Side-chain changes in a minibinder against a DUF5615 domain-containing protein

Target sequence: MKFVVDAQLPPSLADWLKTQGFDADHVSSLLSLDASDDDIWRLARTERRIIVTKDRDFALWASDRREGPQVVWLRIGNATTRSLLIWLTPKWPLIQDRLNEGVHLIEVRA

Starting binder, 69 residues: MTQDEREARFYRQLAHHYRRRVRRKRAAGLAGTPSARKDEQILRTALDLLRLFERRAAIEARGEDPDQQ

Predicted complex (target, then binder):
Amino acid sequence: MKFVVDAQLPPSLADWLKTQGFDADHVSSLLSLDASDDDIWRLARTERRIIVTKDRDFALWASDRREGPQVVWLRIGNATTRSLLIWLTPKWPLIQDRLNEGVHLIEVRA
Amino acid sequence: MTQDEREARFYRQLAHHYRRRVRRKRAAGLAGTPSARKDEQILRTALDLLRLFERRAAIEARGEDPDQQ
């Protein structure tokens, strides 16, 4: 699995995904910070990356576009990297299973 | 450099970048568009997280644990 982590999430989340054995990059290492949401979507589609985001717009696009990239929508507020990873780590096995099943939108609630 | 210092540096750069985007769109007469409102939201998020990580880094610089309350 290959990931792109959206601009509002910390770069260290991409680092954490790498420690889990995935190819992952924060969007700031792949595109200019001027990149639009459309640019990010096209990059993810072209490179077959899963989008990890807090942005409702990507989630809406995923629900409408079955041939687009898969989206993991993290429904969490602004948090330290530590708090984010504590919250995410116990949920990750199920998220990964849903991604392997081909689920297009995975909404991760608090 | 600590992890909190690295995160603060990142969000400082993100905030600087998005402040310029907001200003450019405002100067172009695009204030209030969905695109401009999105940039403003990202800027606000970047500033909130910058303040959070700066406070944590300052606590660490004093030799204290920012997770102790």

The site on this DUF5615 domain-containing protein consisted largely of loops. The binder's first helix lay against target residues including Pro11, Ser12, His26, Leu33 and Asp34. Its second helix met the target's Gln8, an acidic cluster (Asp37, Asp55 and Asp57) and the loop from Asn78 to Thr80. All structures and binding outcomes were computed, and none was measured experimentally.

Each candidate was made from, and compared with, the best design so far, called the template. The starting binder was the first template.

1. The first candidate had tyrosine in place of Leu52, a second-helix residue that rested against target Thr80. The substitution was predicted to reduce affinity, and leucine was kept. No reliable bound arrangement emerged, so the tyrosine's contacts were unknown. Its larger, rigid ring may have fitted less well beside Thr80.

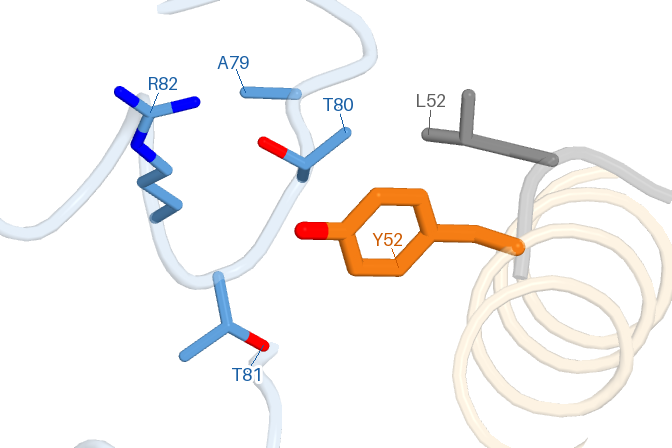
Tyrosine (orange) in place of binder Leu52 (gray), with target Ala79, Thr80, Thr81 and Arg82 in blue. Dashes in these pictures mark polar contacts in a single prediction; the text follows the consensus of the predictions, so the two can differ.

2. Tyrosine was put in place of Ile42, which packed against target Gln8 from the second helix. Predicted binding went down, and the template stood. The complex could not be modeled with confidence, but a long aromatic side chain plausibly suited the space beside Gln8 less well than compact isoleucine.

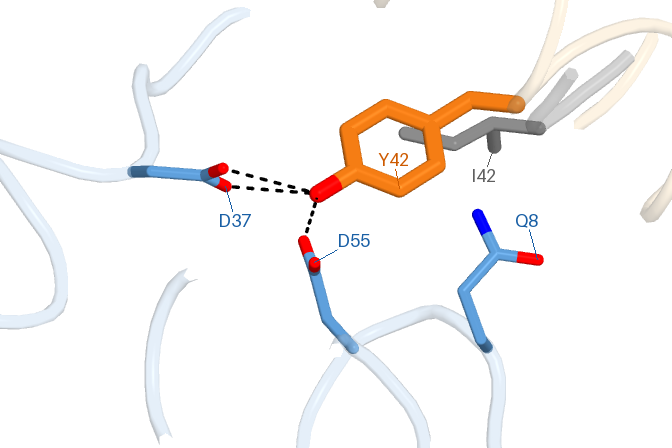
Tyrosine in place of binder Ile42, with target Gln8, Asp37 and Asp55.

3. This candidate carried aspartate in place of Phe10, whose ring extended from the first helix onto target Pro11 and His26. Benchmarked against the template, it ranked lower for predicted binding and was set aside. Its position on the target was uncertain. Aromatic rings pack well against proline and histidine, and a short, charged side chain probably could not reproduce that fit.

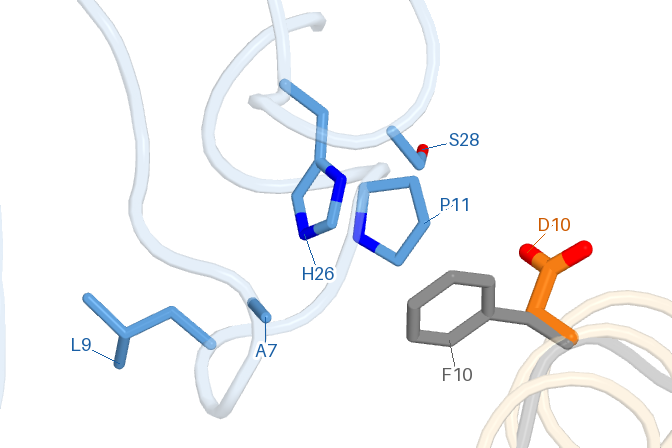
Aspartate in place of binder Phe10, overlaid on the template's pose, with target Leu9, Pro11 and His26.

4. Tyrosine was introduced in place of Phe53, which lay against target Thr80 in the binder's second helix. The change was predicted to make a better binder, and this candidate became the template. The ring still met Thr80, and the residue gained a hydrogen bond to the backbone of target Thr81, suggesting that the hydroxyl added a polar anchor without sacrificing packing. Elsewhere, binder Phe10 gained contact with target Leu9 and Pro10, and binder Thr45 formed a hydrogen bond to target Asn78, while binder Tyr11, Leu14 and His17 lost contacts.

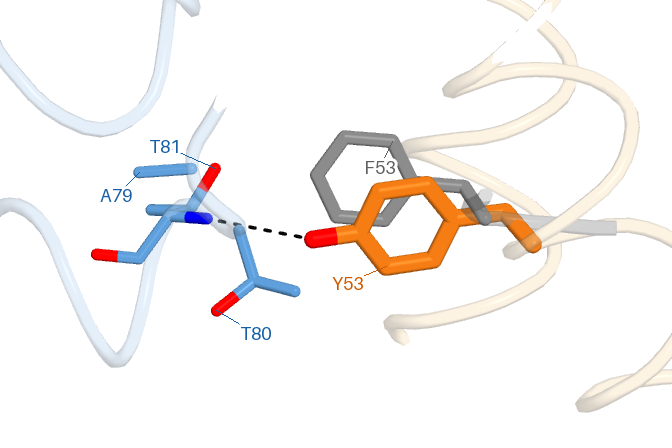
Tyrosine in place of binder Phe53, with target Ala79, Thr80 and Thr81.

5. The next change put leucine in place of Ile42, the residue packed against target Gln8. The computed outcome for binding was a large decline, and isoleucine stayed. The model gave no dependable placement for this candidate. Because the two residues are isomers, the loss pointed to shape, perhaps a need for branching close to the backbone, which tyrosine also lacked.

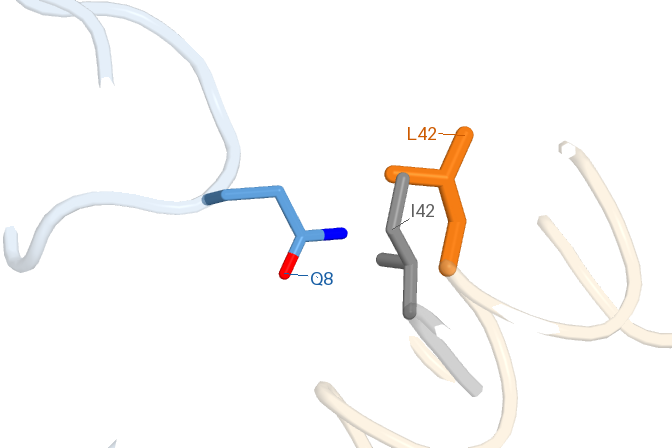
Leucine in place of binder Ile42, with target Gln8.

6. Arginine was tried in place of His17, a first-helix residue that touched target Leu33 and Asp34 and hydrogen-bonded to the Leu33 backbone. The predicted effect on binding, judged against the template, was a reduction, and the change was dropped. New contacts could not be assigned. Although arginine could in principle pair with Asp34, the compact histidine ring may have fitted this loop better.

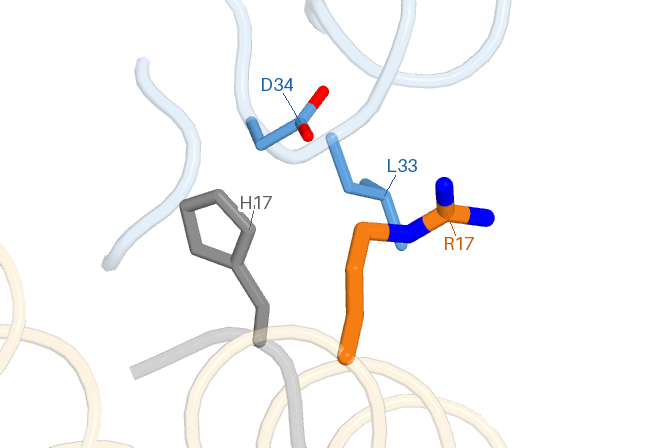
Arginine in place of binder His17, with target Leu33 and Asp34.

7. This candidate had isoleucine in place of Thr45, a second-helix residue that packed against and hydrogen-bonded to target Asn78. The substitution greatly reduced predicted affinity and was not retained. No trustworthy complex was obtained. A bulkier, wholly nonpolar side chain was presumably a poor neighbor for the asparagine amide.

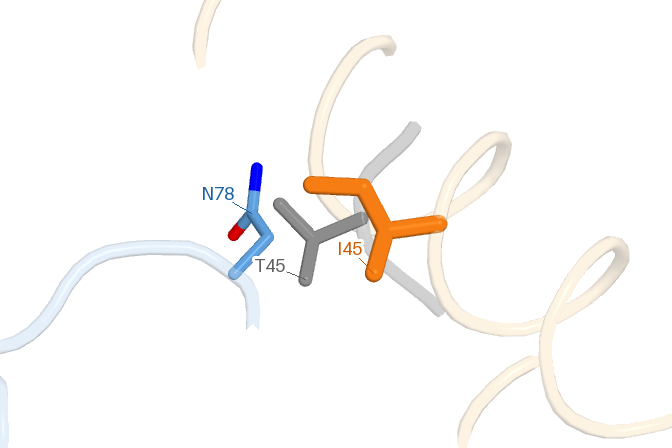
Isoleucine in place of binder Thr45, with target Asn78.

8. Valine was put in place of Phe10, which in this template covered target Leu9, Pro10, Pro11 and His26. Modeled binding went down sharply, and phenylalanine remained. The valine's contacts were unresolved. It was probably too short to span the patch, and it also tends to be less favorable in helices.

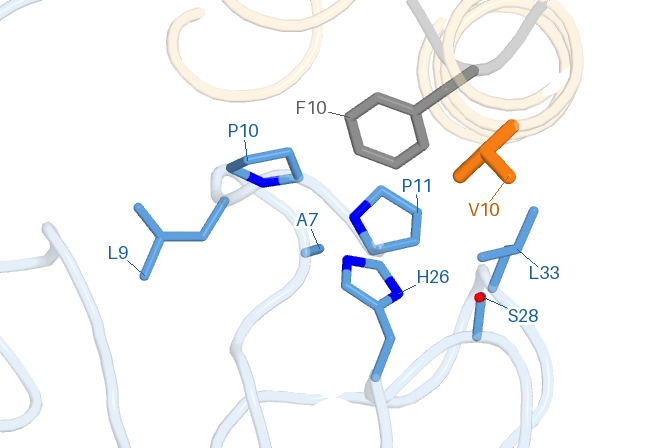
Valine in place of binder Phe10, with target Leu9, Pro10, Pro11 and His26.

9. Alanine was placed at the same position, in place of the Phe10 ring that met target Leu9, Pro10, Pro11 and His26. Compared with the template, the candidate ranked far lower for predicted binding and was discarded. It had no well-defined binding mode. A lone methyl group would likely have left most of that surface uncovered.

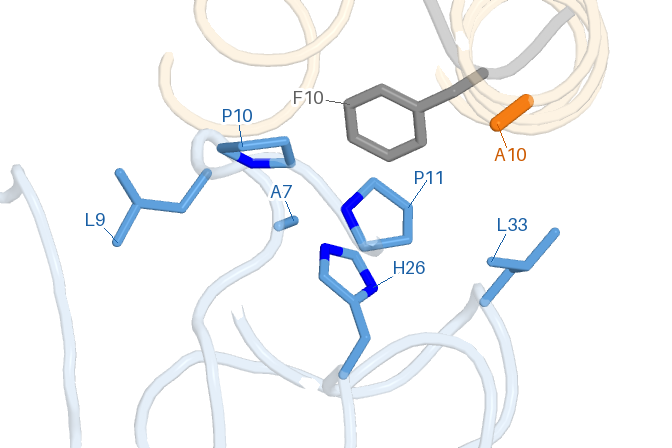
Alanine in place of binder Phe10, with target Leu9, Pro10, Pro11 and His26.

10. Another candidate carried arginine in place of Phe10, again altering the contact with target Leu9 through Pro11 and His26. It was predicted to be a poorer binder, so the template was unchanged. Where the arginine lay could not be established. Its length and flat guanidinium group may have offered some packing, though an imperfect substitute for a neutral ring.

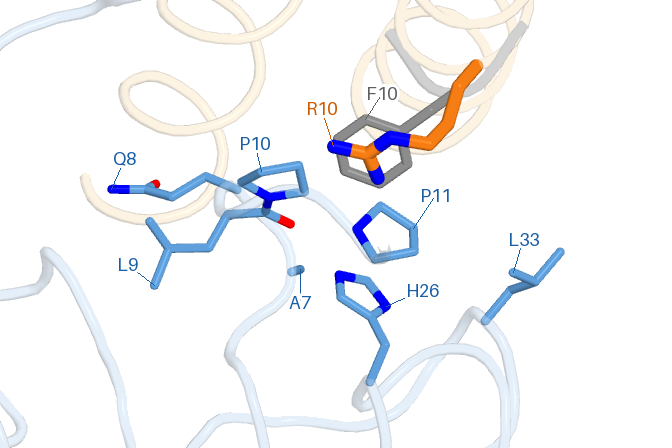
Arginine in place of binder Phe10, with target Gln8, Leu9, Pro10, Pro11 and His26.

11. The following change was methionine in place of Phe10, on the same target patch around Pro11 and His26. The expected outcome for binding was a steep decline, and it was not adopted. The bound structure remained uncertain. Since methionine is nonpolar and fairly large, the result suggested that hydrophobic bulk was insufficient without the ring's flat, rigid shape.

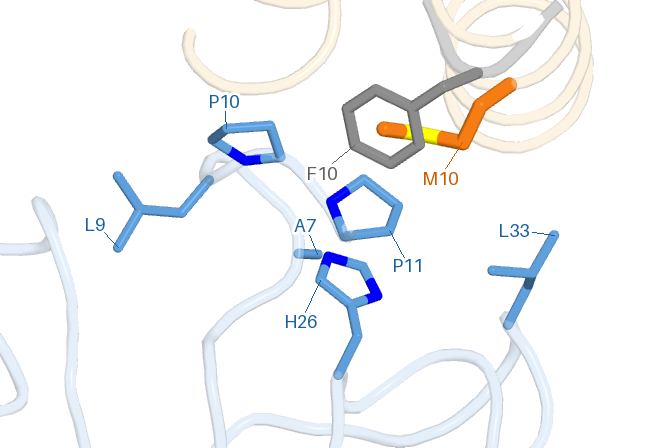
Methionine in place of binder Phe10, with target Leu9, Pro10, Pro11 and His26.

12. Aspartate was introduced in place of Thr45, the packing and hydrogen-bonding partner of target Asn78. The predicted effect on binding was a large improvement, and the candidate became the template, carrying Tyr53 and Asp45. The aspartate lay against Asn78 and hydrogen-bonded to it through the binder's backbone, while binder Leu49 gained packing against target Asn78 and Ala79. A small polar residue may have let the helix settle better on this loop. Asp45 formed no salt bridge, and the contacts only partly explained the size of the gain.

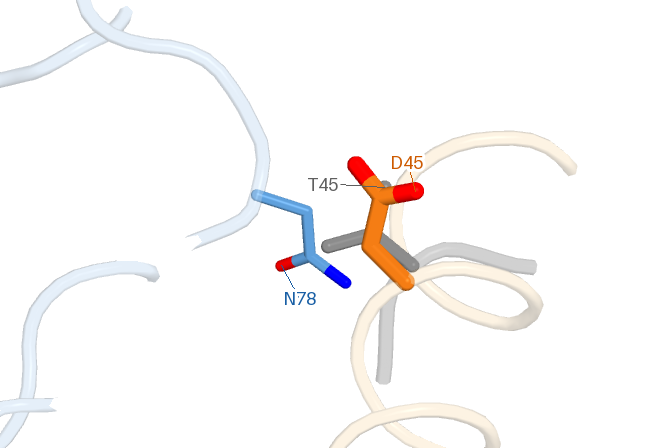
Aspartate in place of binder Thr45, with target Asn78.

13. This candidate had lysine in place of His16, a first-helix residue with no persistent target contact. The substitution was predicted to be about neutral for affinity, and the template was kept. Lysine did not engage the target either, consistent with a position outside the interface.

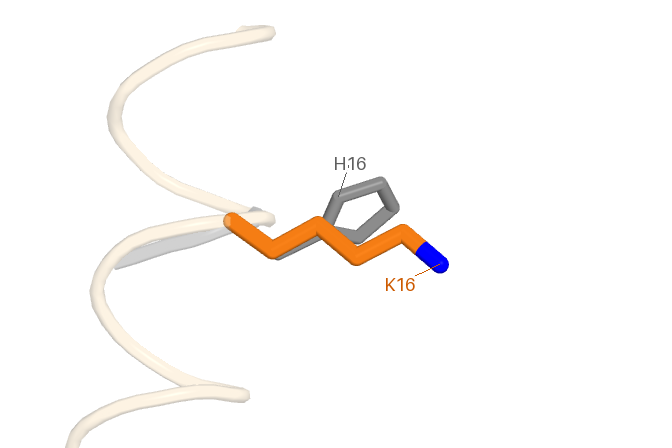
Lysine in place of binder His16, with no target residue near enough to be drawn.

14. Arginine was put in place of Lys38, which formed salt bridges from the second helix to target Asp55 and Asp57. Computed binding stayed roughly level, and lysine was retained. Arginine paired only with Asp55, suggesting that a positive charge near the acidic cluster mattered more than the exact pairing.

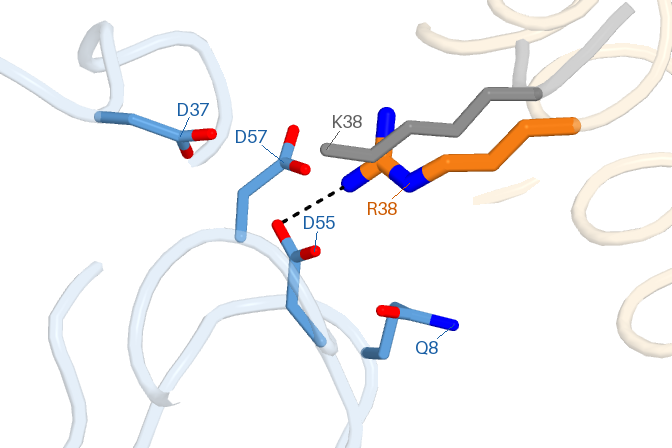
Arginine in place of binder Lys38, with target Gln8, Asp37, Asp55 and Asp57.

15. Asparagine was tried in place of Gly32, a binder loop residue that had no stable contact with the target. The candidate ranked about equally with the template for predicted binding and was not carried forward. Asparagine likewise found no lasting partner, and the loop apparently tolerated the added side chain.

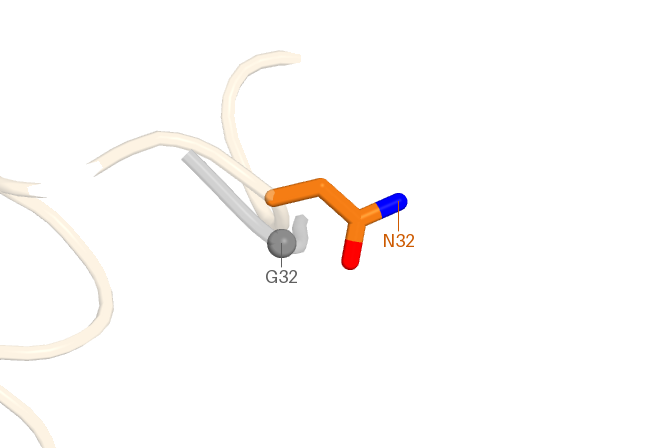
Asparagine in place of binder Gly32, with no target residue near enough to be drawn.

16. This candidate carried arginine in place of Tyr18 in the first helix. The tyrosine had hydrogen-bonded to the backbone of target Leu33 in the starting binder but had no consistent contact in the template. The change was predicted to give a better binder and joined Tyr53 and Asp45 in a new template. Arg18 only grazed target Ala7, but binder Phe10 and Leu14 gained packing against target Leu33, and binder Arg21 gained a hydrogen bond to the backbone of target Asp34. The benefit may therefore have been indirect, through better seating of the helix.

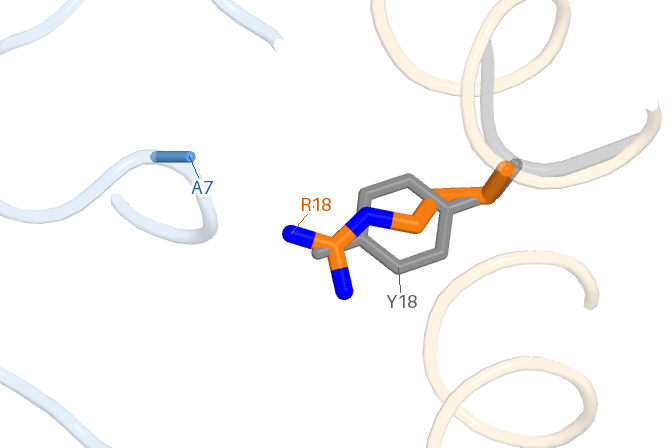
Arginine in place of binder Tyr18, with target Ala7.

17. The next change put glutamine in place of Arg21, which hydrogen-bonded from the first helix to the backbone of target Asp34 and Ala35. The modeled outcome for binding was a decline, and arginine stayed. Glutamine merely brushed Asp34. Binder Phe10 and Leu14 also lost contact with target Leu33, and binder Lys38 lost its packing against target Asp55. The shorter, neutral side chain probably could not reach and hold the loop backbone.

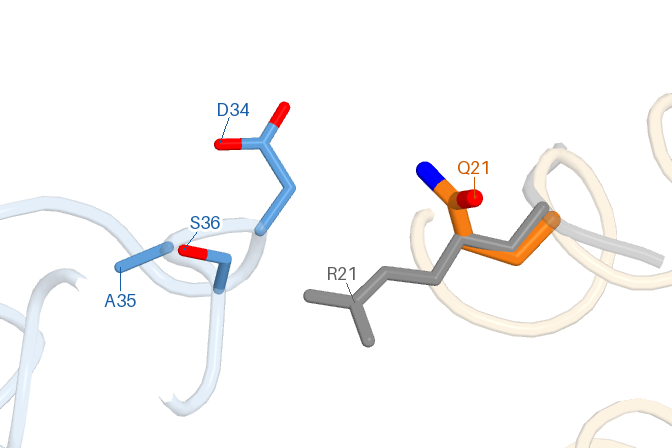
Glutamine in place of binder Arg21, with target Asp34, Ala35 and Ser36.

18. Tryptophan was introduced in place of Phe10, which now touched target Leu9, Pro10, Pro11, His26 and Leu33. The predicted effect on binding, judged against the template, was a reduction, and phenylalanine was kept. Tryptophan exchanged target Leu9 and Pro10 for Ala7 and Ser28 and hydrogen-bonded to the Ala7 backbone. Binder Gln3, Glu7 and Tyr11 gained contacts, but binder Leu14 lost target Leu33, and binder Arg21 lost its hydrogen bonds to the target backbone. The larger ring may have shifted the helix, favoring one end at the other's expense.

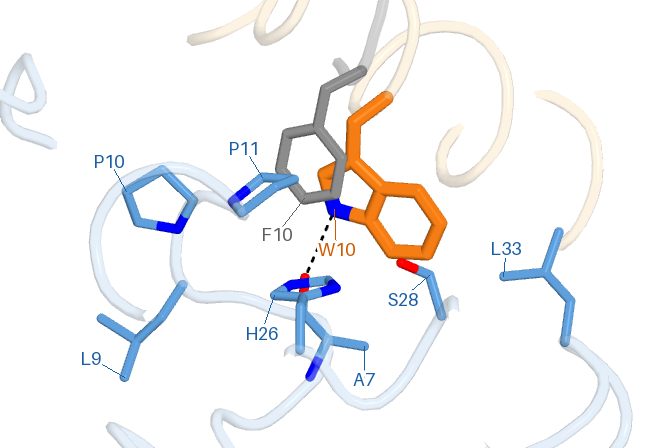
Tryptophan in place of binder Phe10, with target Ala7, Leu9, Pro10, Pro11, His26, Ser28 and Leu33.

The best design overall was candidate 16, with arginine in place of Tyr18, aspartate in place of Thr45 and tyrosine in place of Phe53. It ranked far above the starting binder for predicted binding, and its interface was modeled with confidence.

Final sequence: MTQDEREARFYRQLAHHRRRRVRRKRAAGLAGTPSARKDEQILRDALDLLRLYERRAAIEARGEDPDQQ

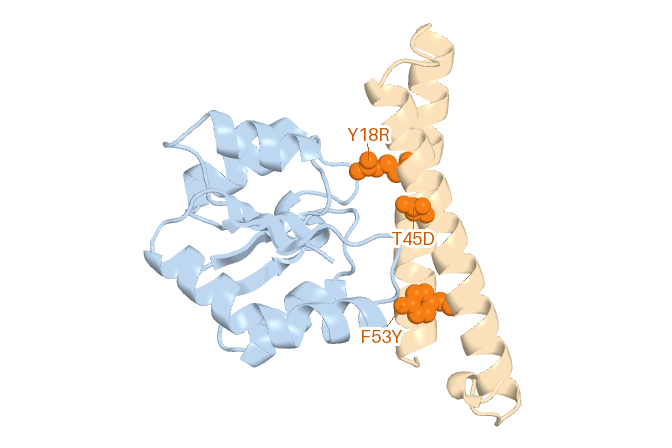
The whole final complex, with the target in pale blue, the binder in pale orange and the side chains that differ from the start as orange spheres.

On the binder's first helix, the predictions favored phenylalanine at position 10, against target Leu9, Pro10, Pro11, His26 and Leu33. They also favored histidine at 17 and a long hydrogen-bond donor, arginine, at 21, along the target loop from Leu33 to Ala35. Arginine was preferred at 18 despite little direct contact.

On the second helix, they favored isoleucine at 42 against target Gln8, aspartate at 45 beside target Asn78, leucine at 52 on target Thr80, and tyrosine at 53 to reach the backbone of target Thr81. Either lysine or arginine served at 38, facing the acidic cluster. Binder Gln3, Glu7, Leu14, Leu49 and Asp67 also contacted the target but were not varied.

The changes to avoid, on these predictions, were smaller, more flexible, charged or larger replacements for binder Phe10, a reshaped side chain at 42, nonpolar bulk at 45, a large ring at 52, arginine at 17 and a shorter residue at 21. Overall, this target appeared to favor closely matched nonpolar shapes, supported by hydrogen bonds to its backbone.